The target is a carrier domain-containing protein from the Rhizobium/Agrobacterium group.

Target sequence: MRPAEREVVFSKRALAATITGIDSDDGADDMIVGLSLGEAILFVAEEAGIGASNAHVSYGESRTLSYTDCLSVYRDFGLSLKADAKS

Starting nanobody, numbered sequentially along the chain: QVQLQESGGGLVQPGGSLRLSCAASGFTFEFLLESWVRQAPGEGREWVSSILGGSGNTFYAKSVKGRFTIARDNVKNTLYLLMDSLKSDDTAVYYCAKVGDSGGRLRLSWGQGTQVTVSS

Predicted complex (target, then binder):
Amino acid sequence: MRPAEREVVFSKRALAATITGIDSDDGADDMIVGLSLGEAILFVAEEAGIGASNAHVSYGESRTLSYTDCLSVYRDFGLSLKADAKS
Amino acid sequence: QVQLQESGGGLVQPGGSLRLSCAASGFTFEFLLESWVRQAPGEGREWVSSILGGSGNTFYAKSVKGRFTIARDNVKNTLYLLMDSLKSDDTAVYYCAKVGDSGGRLRLSWGQGTQVTVSS
């Protein structure tokens, strides 16, 4: 992911996001909802770590971040994302 | 495999309060994310609130912020939703949903739901 793309993702951090590509009990089509894009990136990078390696973060209808995309954004903007989540 | 069971639902008047509980049975090291999700008849699922297992940060849907409180008791391994100032629009089945790490993969588990009815 190029630096300019990471900045665009960070600028959209307040948008709603879903986390997909996770296992579910009972075989329902389950996704993690209720997080902003910034919160989802933090969850993937800090809380879940490698357990989220198959997960994707979707936002803005057609935009999707892989696990490694989330880590790249976190590397550049992690402190700023954490500051927003605490407010 | 984790089993989740909600309790504490019921019938209340507008302005009333309830405390929902979600007890987990089975073995896990720690839940990474715990949520309440509600569904009114004929509607899709609506996210209500979440708490992160590590940081303890909490998040709320705009419709419930300031009225609902999510909390976790680590000793009892129980998730709570304290609901104050209830409105008719809060009538729904409330589900807990918890994300854990099982064998290096994320796993989402759902409870069976508890009915909350706000009616005069």

All structures and effects on binding described here were computed, and none has been tested by experiment.

## Step 1: R105Y

The first swap put tyrosine in place of Arg105, a residue in the binder's CDR3 loop that formed a salt bridge with the target's Asp23. The computed result was weaker binding than the starting design. The variant had no reliable placement on the target, so its contacts were unknown, but losing the positive charge opposite Asp23 was a likely cause.

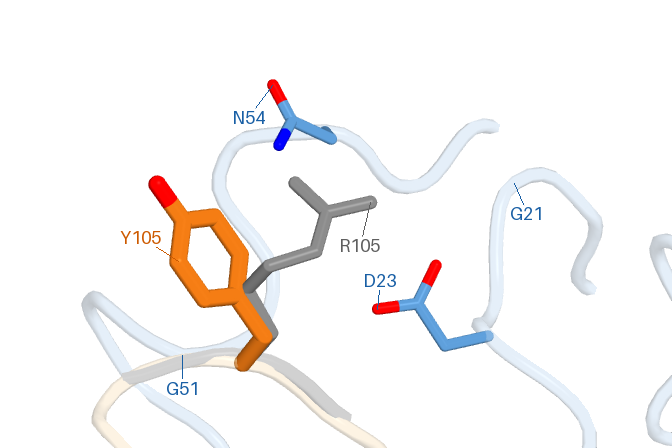
R105Y, with the old side chain in gray, the new one in orange, and target residues Gly21, Asp23, Gly51 and Asn54 in blue. Throughout, dashed lines are the polar contacts of just the one model drawn; the discussion ignores those that don't recur across predictions.

## Step 2: L52H

Leu52 in CDR2, which rested against Glu47 on a target helix, became histidine. This swap was predicted to disfavor binding, and the starting design stayed in place. No dependable bound structure emerged. A rigid, polar ring may have been a poor substitute for a nonpolar chain here.

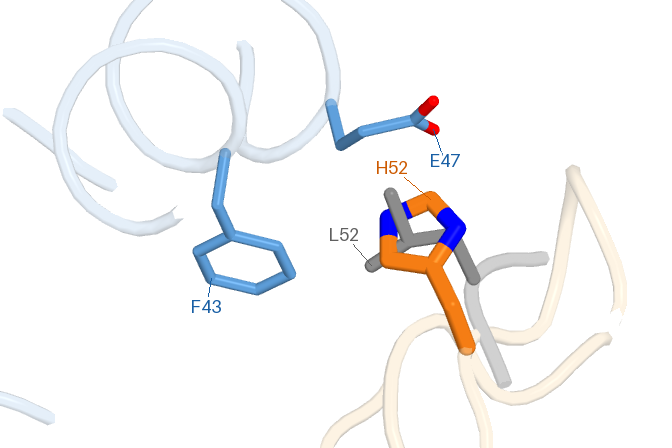
L52H beside target residues Phe43 and Glu47.

## Step 3: L106V

This swap shortened CDR3's Leu106 to valine. The leucine sat among the target's Ile22, Phe43, Ala48, Gly51 and Ala52, and its backbone hydrogen-bonded to those of Asp23 and Gly51. Introducing L106V decreased the predicted affinity. The binding arrangement became uncertain, perhaps because valine could not reach far enough into this hydrophobic pocket.

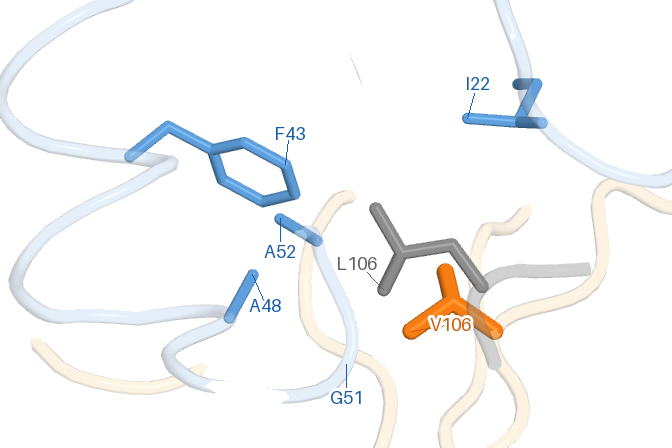
L106V laid onto the earlier design's pose, with target residues Ile22, Phe43, Ala48, Gly51 and Ala52.

## Step 4: L52M

Still on the starting design, Leu52 and its contact with the target's Glu47 came up again, this time with a swap to methionine. I'd call L52M a big winner for predicted binding, and it became the best design so far.

Met52 kept the Glu47 contact and also reached the target's Phe43. Methionine is unbranched and flexible, and its sulfur sits well against aromatic rings, which probably let it fit the helix surface more closely than leucine did.

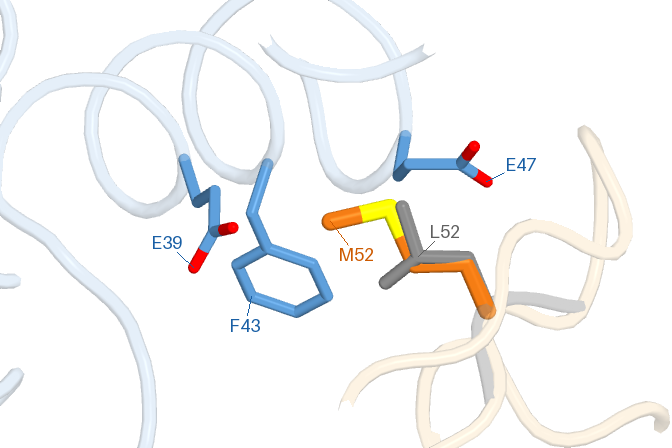
L52M beside target residues Glu39, Phe43 and Glu47.

## Step 5: S55Y

With Met52 carried forward, CDR2's Ser55 became tyrosine. The serine had hydrogen-bonded to the target's Glu47 through both backbone and side chain. For the binder carrying S55Y, the modeled association was disfavored relative to the best design so far.

Tyr55 only grazed the target's Glu46, Glu47 and Lys82, and the hydrogen bonds were gone. Tyrosine also has a hydroxyl, but probably held it too far from the backbone to do serine's job.

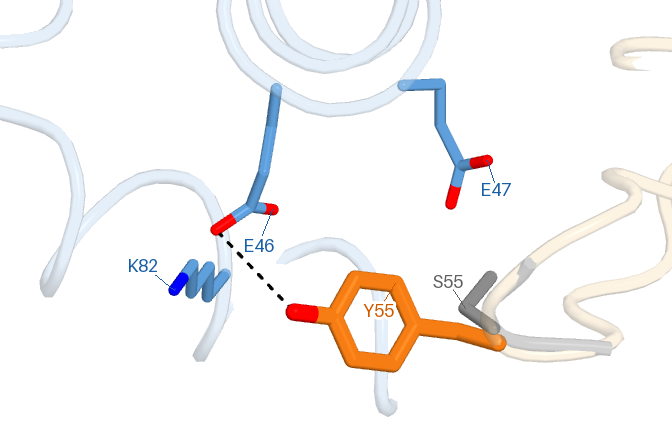
S55Y beside target residues Glu46, Glu47 and Lys82.

## Step 6: M52Y

The binder's Met52, lying against the target's Phe43 and Glu47, was swapped for tyrosine. Introducing M52Y sharply lowered the predicted affinity, so methionine stayed. The modeled complex was too uncertain to interpret. Together with the histidine result, this suggested that the site accommodated a pliable chain better than a stiff ring.

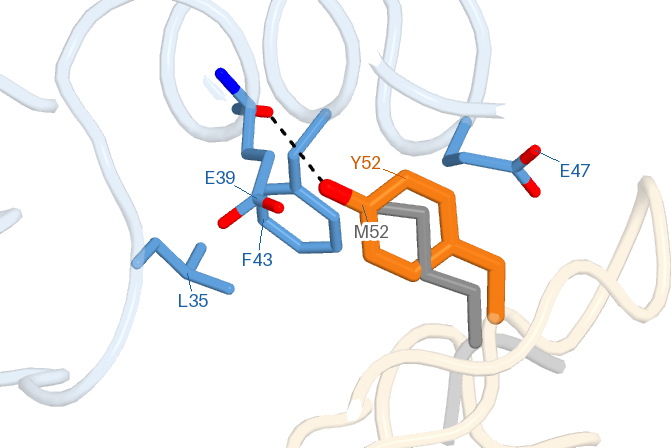
M52Y beside target residues Leu35, Glu39, Phe43 and Glu47.

## Step 7: R107N

Asparagine replaced CDR3's Arg107, which leaned on the target's Asp23 and formed a salt bridge with Asp25. The computation gave weaker binding for R107N. Asn107 merely brushed Asp23, and the binder's neighboring Leu108 lost contact with the target's Asp30. The new side chain was probably too short to engage Asp25, loosening the hold on this acidic loop.

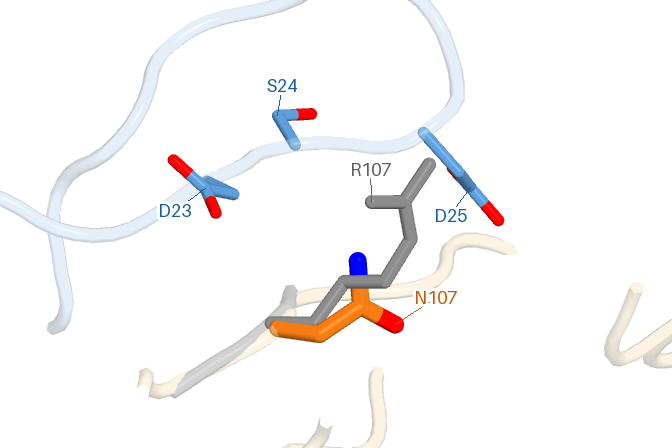
R107N beside target residues Asp23, Ser24 and Asp25.

## Step 8: V99Q

Val99 in CDR3, which made a hydrophobic contact with the target's Ile32, became glutamine. This swap strongly disfavored binding in the prediction. No trustworthy complex was obtained, but a longer side chain ending in a polar amide was plausibly a poor match for a snug, nonpolar spot.

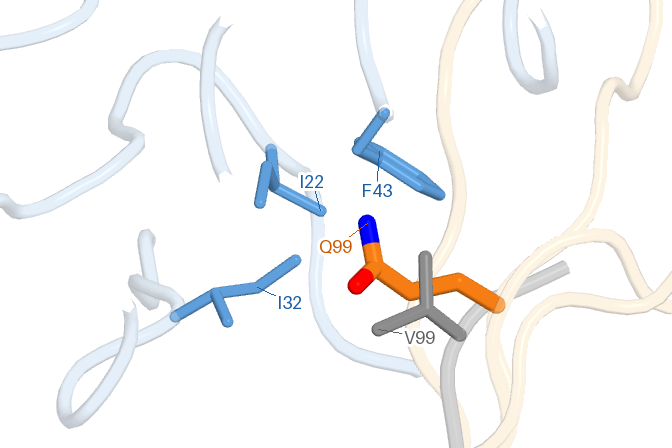
V99Q beside target residues Ile22, Ile32 and Phe43.

## Step 9: L106K

The binder's Leu106, seated in the pocket around the target's Ile22 and Phe43, was changed to lysine. Introducing L106K greatly decreased the expected affinity. The variant could not be placed with any certainty. Lysine has the length that valine lacked, but burying its charge among nonpolar residues would likely be costly.

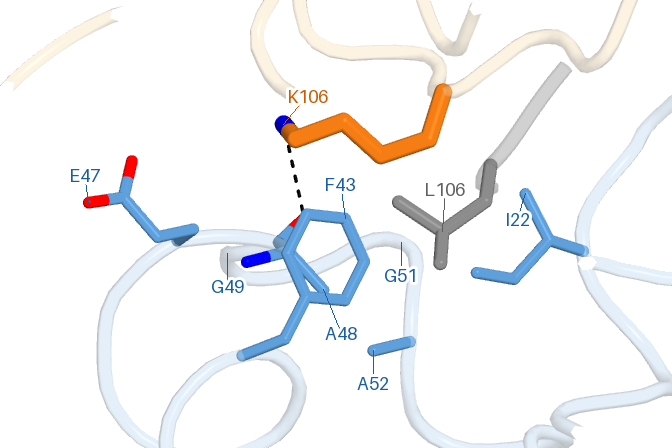
L106K with target residues including Ile22, Phe43, Glu47, Ala48 and Ala52.

## Step 10: S55K

Lysine was next tried in place of the binder's Ser55, a hydrogen-bond partner of the target's Glu47. On the prediction, I'd call S55K a heavy loser for binding. Its contacts could not be reliably assigned. A positive charge near a glutamate sounds attractive, but the small size and short-range hydrogen bonding of serine apparently mattered more.

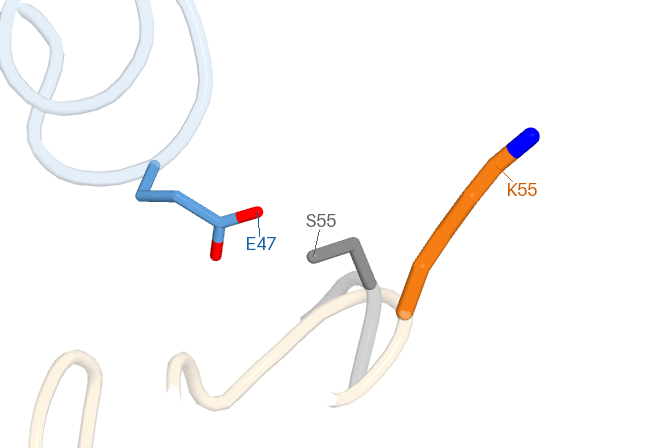
S55K beside target residue Glu47.

## Step 11: S109D

Ser109 in CDR3, hydrogen-bonded to the target's Asp25, became aspartate. For this binder, the predicted association was strongly disfavored relative to the best design so far. There was no convincing bound structure to inspect. The swap replaced a hydrogen-bond donor with a negative charge next to an acidic loop, making repulsion a likely explanation.

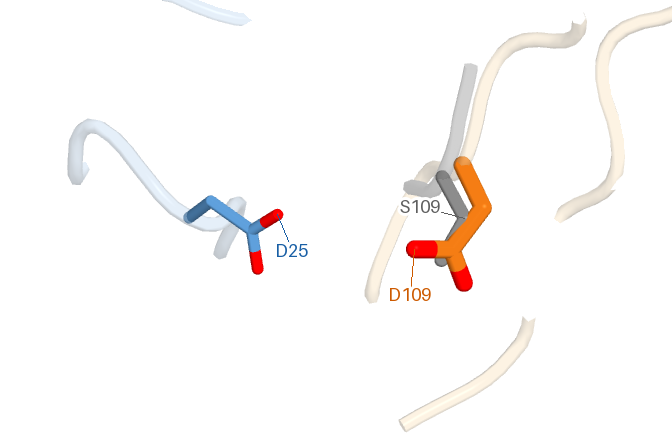
S109D beside target residue Asp25.

## Step 12: L106D

Aspartate then replaced the binder's Leu106, whose side chain nestled between the target's Ile22 and helical residues such as Phe43 and Ala52. Introducing L106D lowered the computed affinity by a wide margin, and left the binding geometry unresolved. Being both short and charged, aspartate probably combined the drawbacks of valine and lysine.

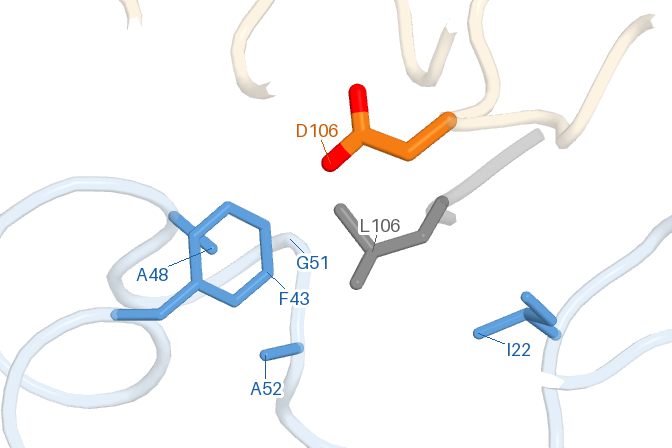
L106D laid onto the earlier design's pose, with target residues Ile22, Phe43, Ala48, Gly51 and Ala52.

## Step 13: G54K

Gly54 in CDR2, whose backbone hydrogen-bonded to the target's Glu47, was swapped for lysine. The computed result was tighter binding, and G54K joined L52M in the best design so far.

Lys54 kept the backbone bond, lay against Glu47 and added a hydrogen bond to that residue's backbone. Elsewhere, the binder's Met52 gained contact with the target's Leu35, while its Leu106 lost contact with the target's Ala48. The benefit may have come from adding a side chain where there had been none, whereas lysine at position 55 had displaced a useful one.

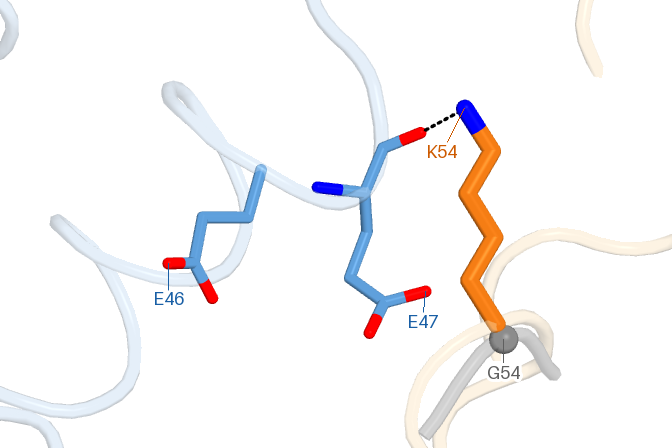
G54K beside target residues Glu46 and Glu47.

## Step 14: N57Y

Tyrosine replaced CDR2's Asn57, which had only a glancing contact with the target's Ala85. N57Y was predicted to favor binding, and it was carried forward with L52M and G54K.

Tyr57 settled against the target's helical residues Leu42, Ala85 and Lys86, and the binder's Phe59 also reached Ala85. The broad ring probably covered surface that asparagine had left unused. That seemed to outweigh the packing lost elsewhere, as Met52 let go of the target's Leu35 and Lys54 no longer lay against its Glu47.

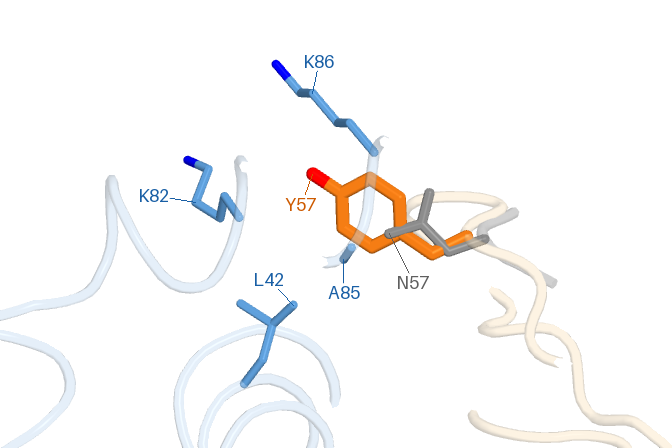
N57Y beside target residues Leu42, Lys82, Ala85 and Lys86.

## Step 15: E30K

This swap reversed the charge of CDR1's Glu30, which had no consistent contact with the target. Introducing E30K left the predicted affinity about unchanged, and it was not kept.

Lys30 found no steady partner either, which probably explained the indifference. The binder's Lys54 regained its packing against the target's Glu47, and Arg107 hydrogen-bonded to the backbone of the target's Ser24, with no clear net benefit.

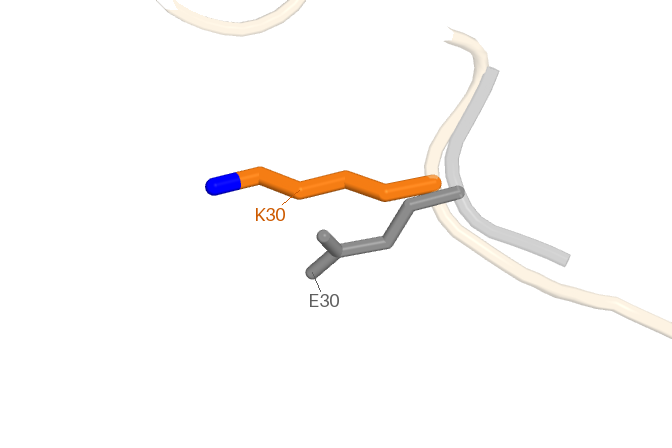
E30K, with no target residue close enough to be drawn.

## Step 16: S55Y

S55Y returned, now with Lys54 and Tyr57 nearby in the binder and Ser55 still hydrogen-bonded to the target's Glu47. I'd again call it a loser for predicted binding.

Tyr55 just skimmed the target's Glu46 and Glu47. Serine's hydrogen bonds disappeared, as did the bond from Lys54 to the Glu47 backbone, although the binder's Leu106 recovered its contact with the target's Ala48. The bulky ring likely disturbed the close fit of CDR2 around Glu47.

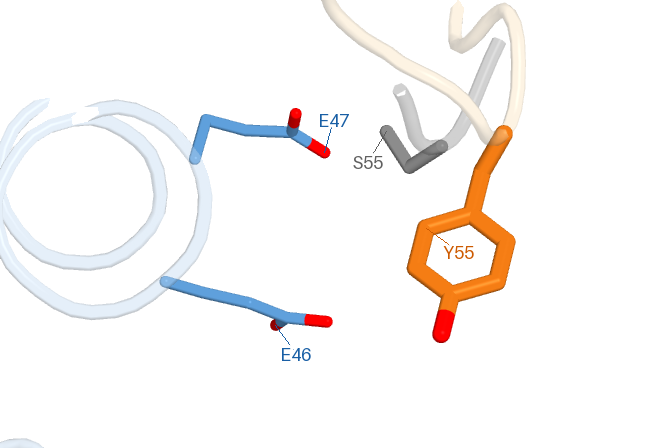
S55Y beside target residues Glu46 and Glu47.

## Step 17: G104S

Gly104 in CDR3, in faint contact with the target's Ile50, Gly51 and Ser53, became serine. For the binder carrying G104S, the modeled association was on par with the best design so far, and glycine stayed. Ser104 made a backbone hydrogen bond to the target's Asn54, while the binder's Leu108 lost contact with the target's Ile22. The gain and loss may have roughly canceled.

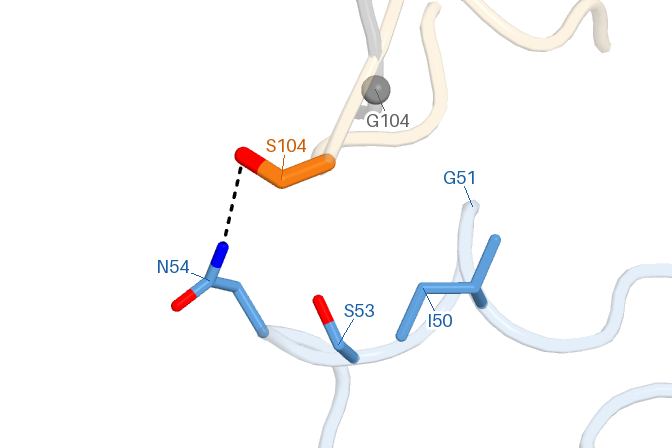
G104S beside target residues Ile50, Gly51, Ser53 and Asn54.

## Step 18: R107Y

The binder's Arg107, resting on the target's Asp23 and salt-bridged to Asp25, was swapped for tyrosine. Introducing R107Y kept the predicted affinity about the same, so arginine was retained.

Tyr107 lay along the target's Asp23, Ser24 and Asp25, hydrogen-bonding to both the backbone and side chain of Asp25. In the binder, Trp110 gained a backbone hydrogen bond to Asp25, while Ser109 lost its bond to that residue. Set beside the asparagine result, this suggested that reaching Asp25 mattered more than carrying a positive charge.

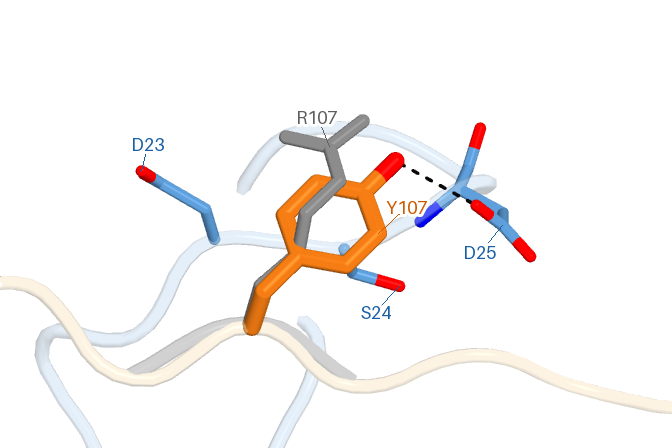
R107Y beside target residues Asp23, Ser24 and Asp25.

## The best design overall

The best design carried L52M, G54K and N57Y, all in CDR2. It was predicted to bind far better than the starting nanobody, and its interface was modeled with confidence.

Final sequence: QVQLQESGGGLVQPGGSLRLSCAASGFTFEFLLESWVRQAPGEGREWVSSIMGKSGYTFYAKSVKGRFTIARDNVKNTLYLLMDSLKSDDTAVYYCAKVGDSGGRLRLSWGQGTQVTVSS

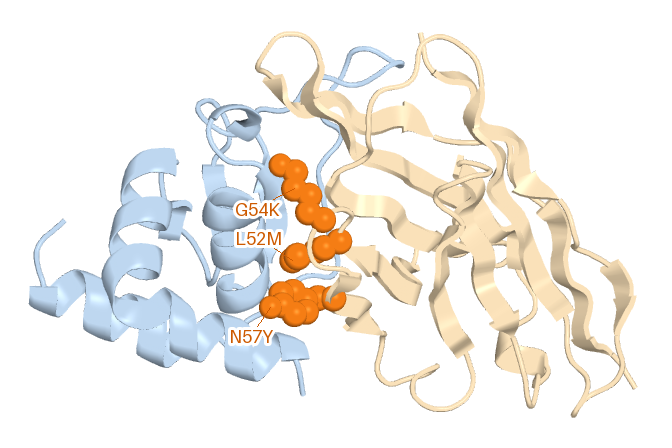
The whole final complex, with the target in pale blue, the binder in pale orange, and the side chains changed by L52M, G54K and N57Y as orange spheres.

## What this target wants from a binder

The predictions favored a CDR3 anchored by leucine at position 106, in the pocket around the target's Ile22 and Phe43. Shorter or charged replacements all fared worse. Around that anchor, the binder's Leu106 and Leu108 paired backbone to backbone with the target's acidic loop, while Arg105, Ser109 and Trp110 engaged the target's Asp23, Asp25 and Asp30, respectively. Binder position 107 appeared to need a side chain long enough to bond with Asp25, and either arginine or tyrosine served.

Against the target's helices, the predictions favored flexible, nonpolar methionine at binder position 52, lysine at 54 and a small serine at 55 to hold the target's Glu47, and tyrosine at 57 to cover its Leu42, Ala85 and Lys86. The binder's Leu32, Leu33, Trp47 and Phe59 supplied further packing, though they were never varied.

The modeled results argued against rings at binder position 52, large side chains at 55, polar glutamine in place of the compact Val99, trading Arg105 for an uncharged ring, and a negative charge at 109.